Student: The residue that stands out at this site is a tryptophan, with its broad aromatic ring. It belongs to a winged helix-turn-helix domain-containing protein from an unclassified Halobaculum.

The target is MPETTQNRWEEEDMKRQRLSEPSGWLHLTSNDHAQLLVDALIDGYPDSFNKTELADFAGVSRDTVYDHIELLEELDVAEDVNRGKQTRYRFDPDSDVSDAILAVDAAVQSAQEMDENC

The starting minibinder is SMAERVVGGLETLLGLLPDEAPDELVDLLSSAIRTLRRMAREGDENPARIASIALPALFAALEYIGEWRLRERRRRRRRAN

This is the structural model for those sequences.
């Protein structure tokens, strides 16, 4: 294998080192991508997305969607609304986890509105 | 109040944690809840402050609970085979 593969492994090791620091960087990195997907699902509700559409709408790579969408389904945050040939995903507004997300999102949106009015 | 609503959400997530959840995660959620309860009692409803306290706890809990549930589902599938 070329040295480029070793450089990718070194990048992963450096990422793990930063994420193990007391600052909790791991949570921020993982949560940033998951937060973008959750925000996109909430913003798009009641519309649904396939993985490509969700990636484009959220501003993340398709691999990011692939890495996180199963997690969001397991949490009952995203639901599968099309069982045909193409799986589509939508925010699930009826779960306890989604209720928690919406409560925090209300604070985020209010904070953004205060900044705009000032 | 907004702070009370956020407390309710974080308390729900705290109750969803499996028994093996790391102490650090339990402490993160518990600390956020205590701070937000104090804010609610004092009438401090600053949305930016509420969000800054709640967001790290929210997503740490979501990630852990989701990964734990996926591991449990995969383990049950292997045992069923």
């Amino acid at each position: 294998m070329p040295e480029t593969t070793q450089n990718r492994w070194e990048e992963e090791d450096m990422k793990r080192q930063r994420l193990s620091e007391p600052s909790g960087w791991l949570h921020l990195t993982s949560n940033d991508h998951a937060q973008l997907l959750v925000d996109a699902l909430i913003d798009g509700y009641p519309d649904s997305f396939n993985k490509t559409e969700l990636a484009d709408f959220a501003g993340v790579s398709r691999d990011t969607v692939y890495d996180h969408i199963e997690l969001l389904e397991e949490l009952d945050v995203a639901e599968d609304v099309n069982r045909g040939k193409q799986t589509r995903y939508r925010f699930d507004p009826d779960s306890d986890v989604s209720d928690a997300i919406l409560a925090v999102d209300a604070a985020v949106q209010s904070a953004q509105e205060m900044d705009e009015n000032c | 109040s907004m702070a009370e609503r956020v407390v309710g959400g974080l308390e729900t997530l705290l109750g969803l944690l499996p028994d093996e959840a790391p102490d650090e995660l339990v402490d993160l959620l518990s600390s956020a809840i205590r701070t937000l309860r104090r804010m609610a009692r004092e009438g401090d409803e600053n949305p930016a402050r509420i969000a800054s306290i709640a967001l790290p706890a929210l997503f740490a809990a979501l990630e852990y609970i989701g990964e734990w549930r996926l591991r449990e589902r995969r383990r049950r599938r292997r045992r069923a085979n």

Tutor: All structures and outcomes here are computed, not measured, with each effect coming from a comparison of predicted interfaces. Substitutions are always in the binder. Each mutant is built on the reference, the best design so far, and compared with it.

Student: What does E63N/L70I do? In the third helix, Glu63 hydrogen-bonds to target Ser30, and Leu70 lies against target Glu70, Leu71 and Glu74.

Tutor: It is predicted to weaken binding greatly. The binder shifts, Asn63 loses the hydrogen bond, and Ile70 meets target Asp67 instead. Either loss could be responsible.

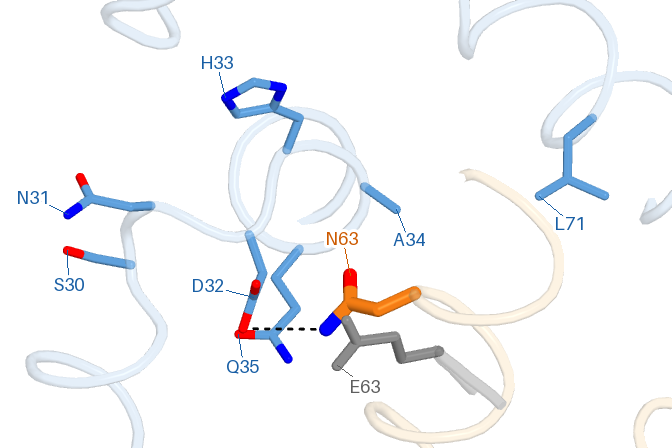
E63N near target Ser30, Asp32 and Gln35, with the old side chain gray, the new one orange and target residues blue. Dashes in these pictures mark polar contacts in a single prediction; the text counts only contacts that most of the models share.

Student: And E4A/L55K/L62I/E63N? Glu4 has no lasting contact, Leu55 touches target Val104 and Val108, Leu62 touches target Leu75 and Ile101, and Glu63 bonds to target Ser30.

Tutor: Predicted binding strengthens, and this becomes the reference. Lys55 keeps target Val108, probably through its hydrocarbon stem, while Ile62 meets target Leu75 and Val97. No single substitution can take credit, but Asn63 is tolerated here, casting suspicion on L70I earlier.

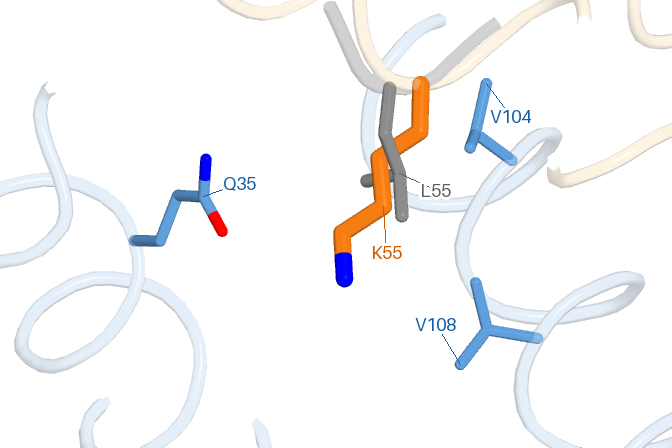
L55K beside target Gln35, Val104 and Val108.

Student: What about E24Y/F59L? Glu24, in the second helix, grazes the target's tryptophan, Trp25, and Phe59 rests on target Gln35.

Tutor: Predicted binding hardly changes, so the reference stays. Although the binder shifts and Tyr24 finds no steady partner, Leu59 still reaches target Gln35, which may suffice.

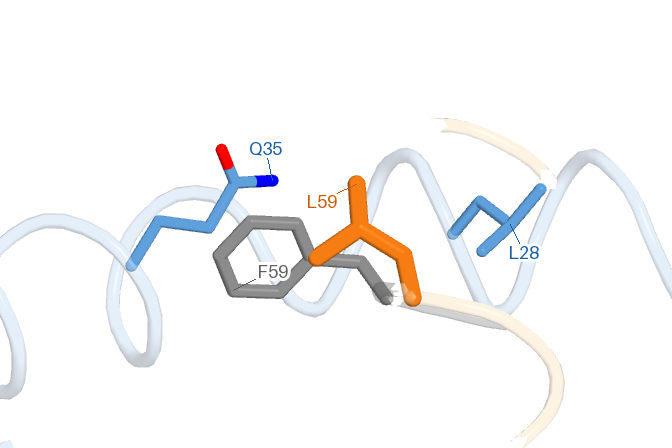
F59L beside target Leu28 and Gln35.

Student: Suppose we take E24I/F59L/L70S, also replacing the leucine against target Glu70, Leu71 and Glu74?

Tutor: That is predicted to weaken binding sharply. The binder moves, Ile24 meets target Leu19, and Ser70 has no stable contact. Since F59L was tolerated, losing Leu70's fit again looks likely, though Ile24 could contribute.

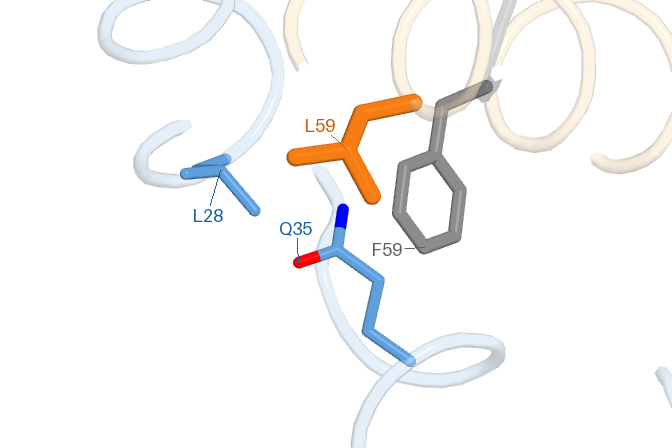
F59L with target Leu28 and Gln35.

Student: How does L13F/E24Q fare? Leu13, in the first helix, touches target Val97 and Ala100, while Glu24 grazes target Trp25.

Tutor: Binding is predicted to weaken substantially. Phe13 meets target Leu75 and Val97, Gln24 loses touch, and the binder shifts, giving up several nonpolar contacts along its third helix. The ring may fit this spot less well than leucine.

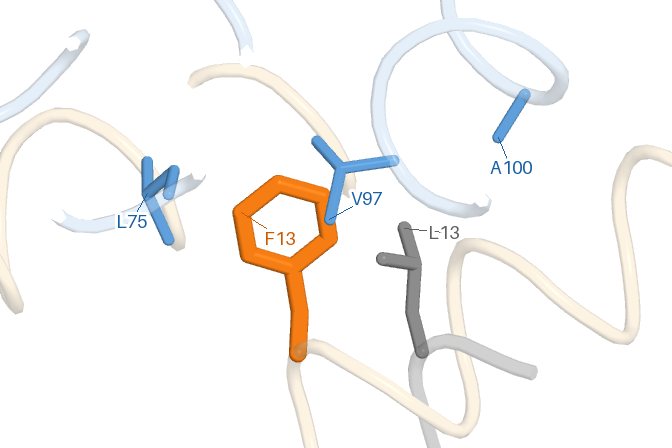
L13F near target Leu75, Val97 and Ala100.

Student: And L13D/L25I, changing that same leucine and Leu25, which leans on target Trp25?

Tutor: The prediction is much weaker binding, with no reliable placement of the binder. Burying aspartate's charge against target Val97 and Ala100 would plausibly be costly.

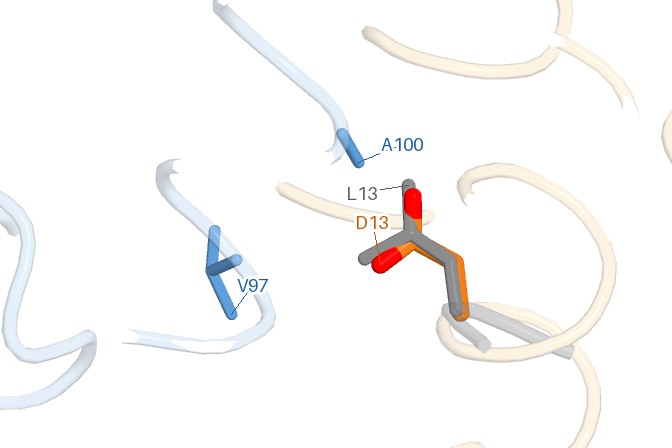
L13D with target Val97 and Ala100.

Student: Consider R5Y/L13A/P47H/I62E. Arg5 touches target Ala103, and Pro47 touches target Ala107, Ser110, Ala111 and Met114. Leu13 and Ile62 share target Val97.

Tutor: This is predicted to weaken binding severely, leaving the binding position uncertain. Ala13 removes nonpolar bulk and Glu62 brings charge to a greasy patch, but the effects cannot be separated.

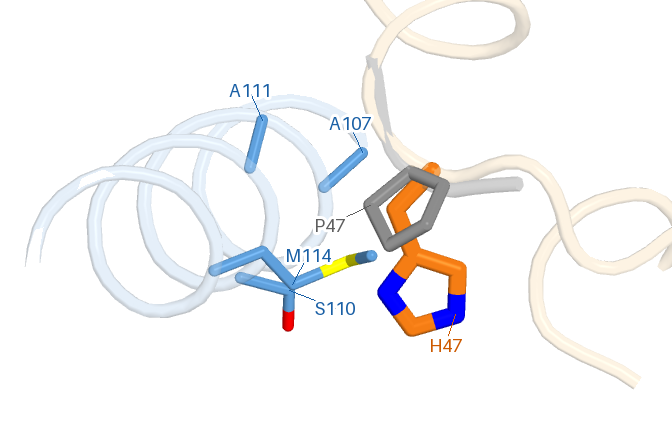
P47H beside target Ala107, Ser110, Ala111 and Met114.

Student: What of L25Y/L28M/E67L/R73K? Leu25 touches target Trp25, Leu28 has no steady partner, Glu67 touches target Leu71, and Arg73 forms salt bridges with target Glu70 and Glu74.

Tutor: Predicted binding is about level, and the reference stays. Tyr25 loses the tryptophan, Leu67 keeps target Leu71, and Lys73 retains the bridge to target Glu74. Preserving the charge may be enough.

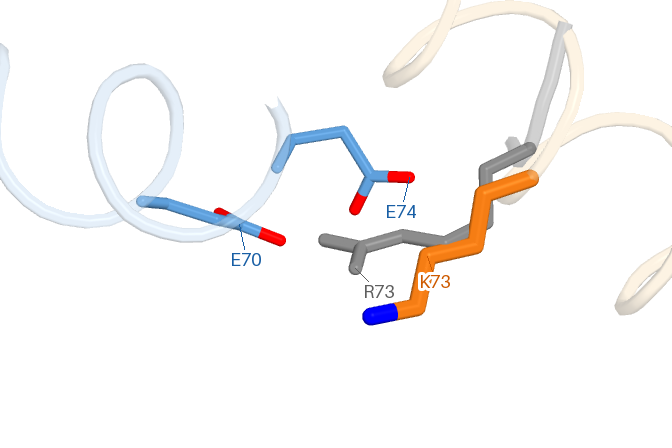
R73K with target Glu70 and Glu74.

Student: Now G8P/F59W/Y64W. Gly8 and Tyr64 make no lasting contact, and Phe59 rests on target Gln35.

Tutor: These are predicted to strengthen binding and are carried forward. Trp59 spans target Ala34, Gln35, Val38 and Ile101, while Pro8 and Trp64 have no steady partners. The larger ring probably fills a mostly nonpolar hollow, though it is never tested alone.

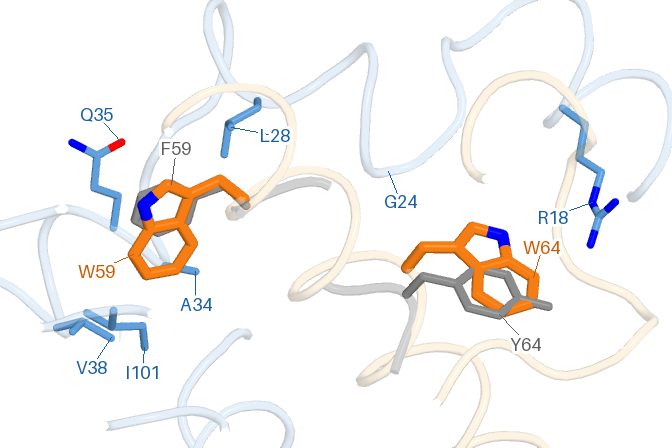
F59W and Y64W with target Leu28, Ala34, Gln35, Val38 and Ile101.

Student: And G66K/R69Q/R71L? Gly66 brushes target Leu71, Glu74 and Leu75, Arg69 lies against those last two, and Arg71 has no regular contact.

Tutor: No real change in binding is predicted, so we keep the reference. Lys66 meets target His68 and Leu71, Gln69 hydrogen-bonds to target Glu74, and Leu71 of the binder reaches target Glu12, Lys15, Arg16 and Leu19. Contacts lost as the binder shifts may offset these gains.

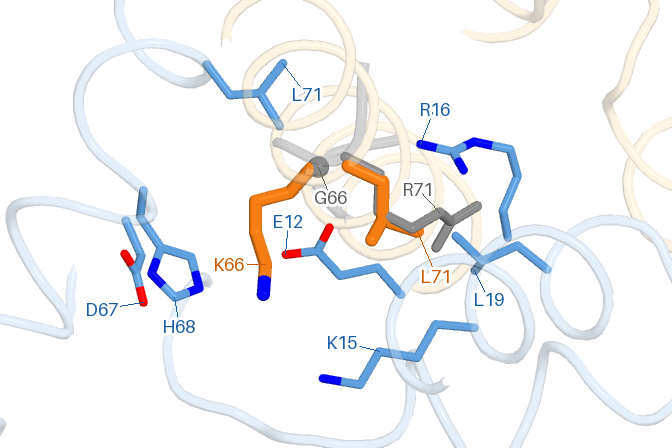
R71L and G66K with target Glu12, Lys15, Arg16, Leu19, His68 and Leu71.

Student: What happens with L16K/R69M? Leu16 just reaches target Val97, and Arg69 lies against target Glu74 and Leu75.

Tutor: Stronger binding is predicted, making this the reference. In a shifted arrangement, Lys16 forms a salt bridge with target Glu74, hydrogen-bonds to its backbone and touches target Leu75. Met69 lies across target Glu70, Leu71 and Glu74. Plausibly lysine satisfies the acid while flexible methionine covers the neighboring hydrocarbon.

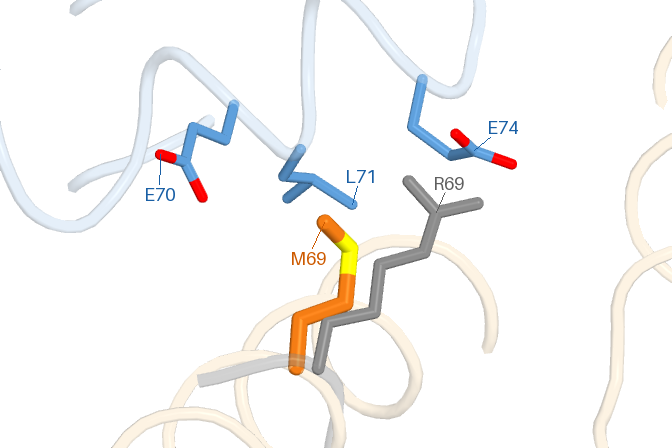
R69M beside target Glu70, Leu71 and Glu74.

Student: How about G9I/P47G/M69F/L70V? Gly9 skims target Asp96, Val97 and Ala100, and Leu70 now touches target Asp67. Pro47 and Met69 sit as described.

Tutor: Predicted binding weakens drastically, and no dependable complex emerges. Ile9 may crowd a close approach, while Gly47 gives up proline's ring, but any of the four could matter.

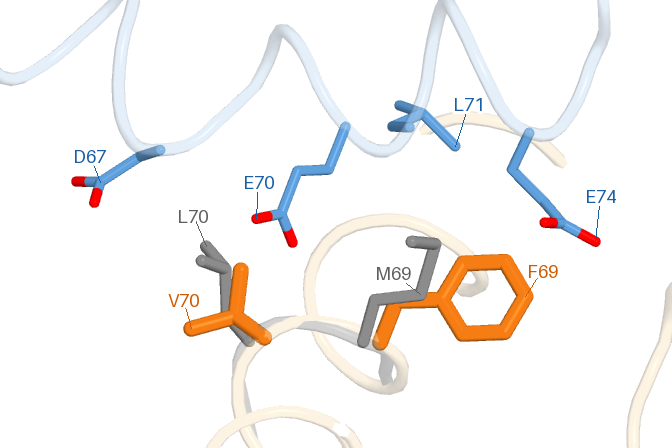
M69F and L70V with target Asp67, Glu70, Leu71 and Glu74.

Student: And E24K/A60G/N63H? Glu24 now rests on target Trp25, Ala60 grazes target Thr29, and Asn63 hydrogen-bonds to the backbone of target Leu28 and Asn31.

Tutor: Binding is predicted to stay much the same, as does the reference. Lys24 keeps the tryptophan, while His63 touches target Trp25 and Leu28 and hydrogen-bonds to target Asp32. One set of contacts seems to replace another.

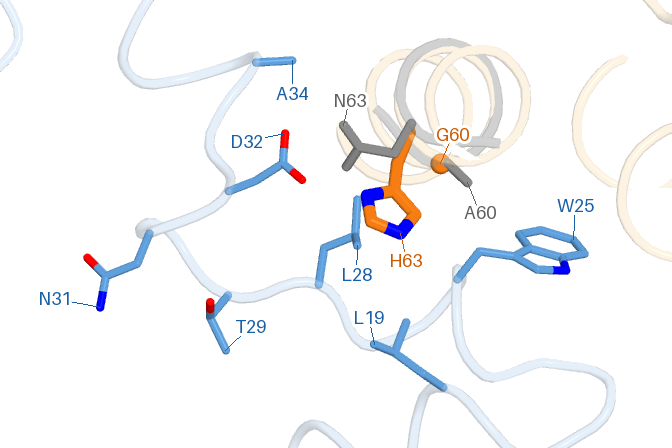
N63H and A60G near target Trp25, Leu28, Thr29, Asn31 and Asp32.

Student: What about P22A/E24M? Pro22 sits in a loop with no steady contact, and Glu24 rests on target Trp25.

Tutor: A large weakening is predicted, with no trustworthy placement. The contacts don't explain it, though proline might help shape the loop.

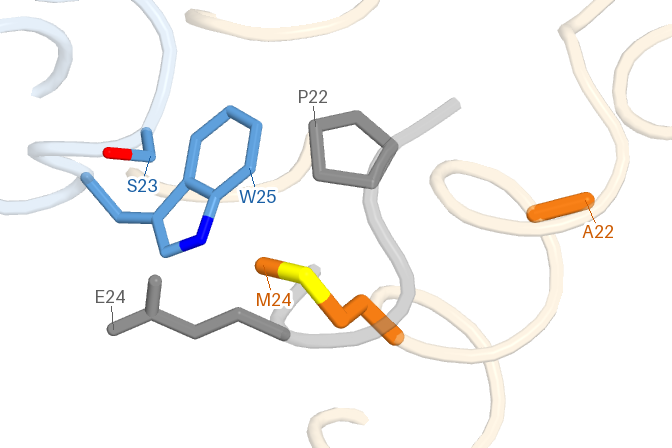
E24M and P22A near target Ser23 and Trp25.

Student: Take K55N/A60G/G66P/M69I. Lys55 touches target Val104, Ala60 and Gly66 graze target Thr29 and Leu71 respectively, and Met69 covers target Glu70, Leu71 and Glu74.

Tutor: It is predicted to weaken binding markedly. Asn55 keeps target Val104 and Pro66 meets target Leu71, but Ile69 only brushes that leucine, and Arg73 loses a salt bridge to target Asp67. Proline may distort the helix, and isoleucine may lack methionine's reach.

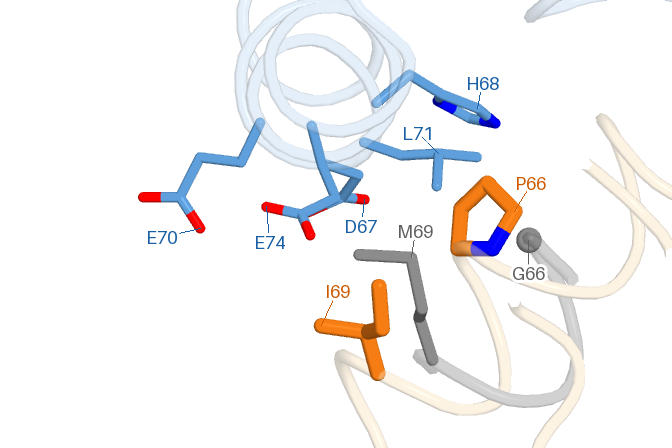
M69I and G66P with target Asp67, Glu70, Leu71 and Glu74.

Student: And P56I/L58R/R73E? Pro56 has no lasting contact, Leu58 nestles against target Ala100, Ile101 and Val104, and Arg73 touches target Tyr66 and pairs with target Asp67.

Tutor: Far weaker binding is predicted, and the binder cannot be placed with confidence. Arg58 would bury a charge, and Glu73 would face another acid, so either could be to blame.

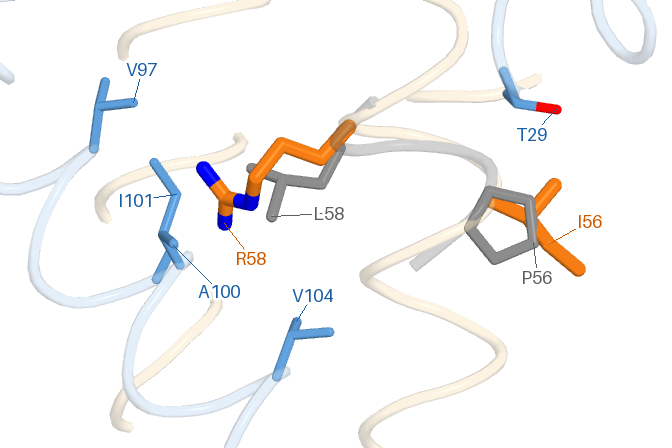
L58R and P56I with target Thr29, Ala100, Ile101 and Val104.

Student: What does E24K/L25E/P47V do? The first two positions touch target Trp25, and Pro47 touches target Ala107, Ser110, Ala111 and Met114.

Tutor: It leaves predicted binding essentially unchanged, so the reference stands. Both tryptophan contacts vanish, suggesting they contribute little. Val47, compact and nonpolar, keeps proline's partners except target Met114.

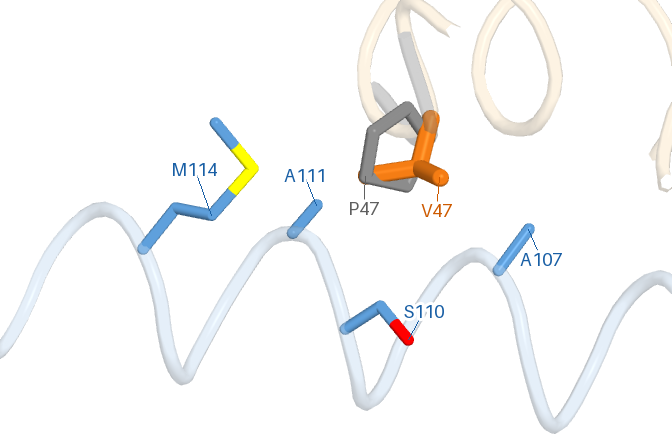
P47V beside target Ala107, Ser110, Ala111 and Met114.

Student: And E24D/A54G/L58Q/N63H? Glu24 touches target Trp25, Ala54 grazes target Val104, Leu58 sits in its nonpolar patch, and Asn63 bonds to the target's backbone.

Tutor: This is predicted to weaken binding greatly, with no reliable complex. His63 was tolerated earlier. Polar Gln58 is a likely cause, though Gly54 could loosen the helix and Asp24 is not cleared.

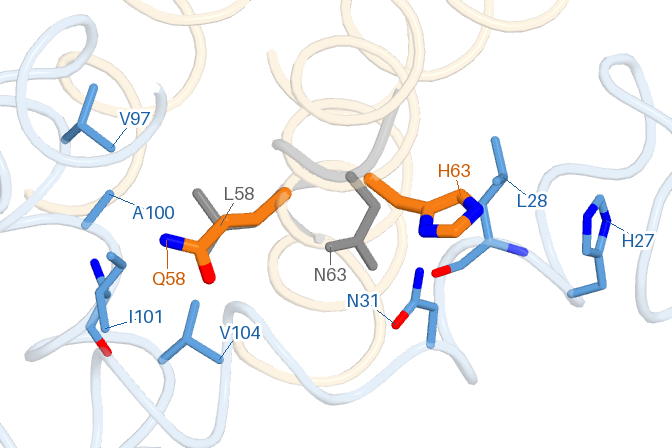
L58Q and N63H with target Leu28, Asn31, Ala100, Ile101 and Val104.

Student: Which design is best overall?

Tutor: The one carrying E4A/G8P/L16K/L55K/F59W/L62I/E63N/Y64W/R69M. It is predicted to bind far more strongly than the start, and its interface is modelled with confidence.

Its sequence is SMAARVVPGLETLLGKLPDEAPDELVDLLSSAIRTLRRMAREGDENPARIASIAKPALWAAINWIGEWMLRERRRRRRRAN

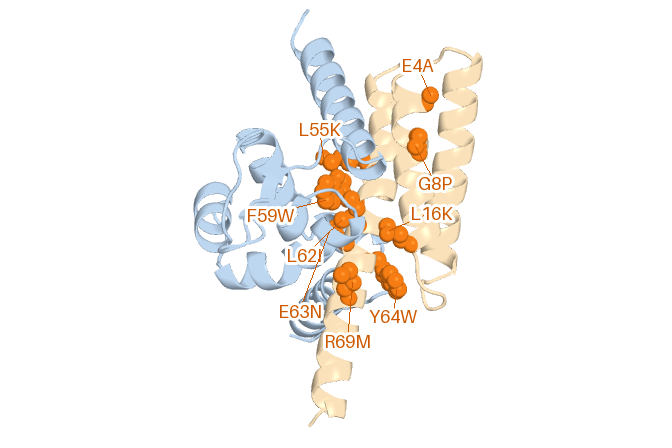
The whole final complex, with the target pale blue, the binder pale orange and side chains that differ from the start as orange spheres.

Student: So what does this target want from a binder?

Tutor: The predictions favor a nonpolar core: binder Leu13, Leu58 and Ile62 against target Leu75, Val97, Ala100, Ile101 and Val104. They favor tryptophan at binder position 59, reaching target Val38 and Ile101, and proline or valine at 47, beside target Ala107 and Ala111.

Around the core, they favor positive binder residues facing the target's acids, with Lys16 at Glu74, Arg5 at Asp99 and Arg73 at Asp67. Flexible Met69 and a retained Leu70 suit that edge, and binder position 63 accepts asparagine or histidine. Contact with the conspicuous target Trp25 appears dispensable.

Because substitutions came in groups, these are inferences. Still, the predictions argue against polar or charged residues in the core, replacing binder Leu13 or Pro22, proline at position 66, and an acid at position 73.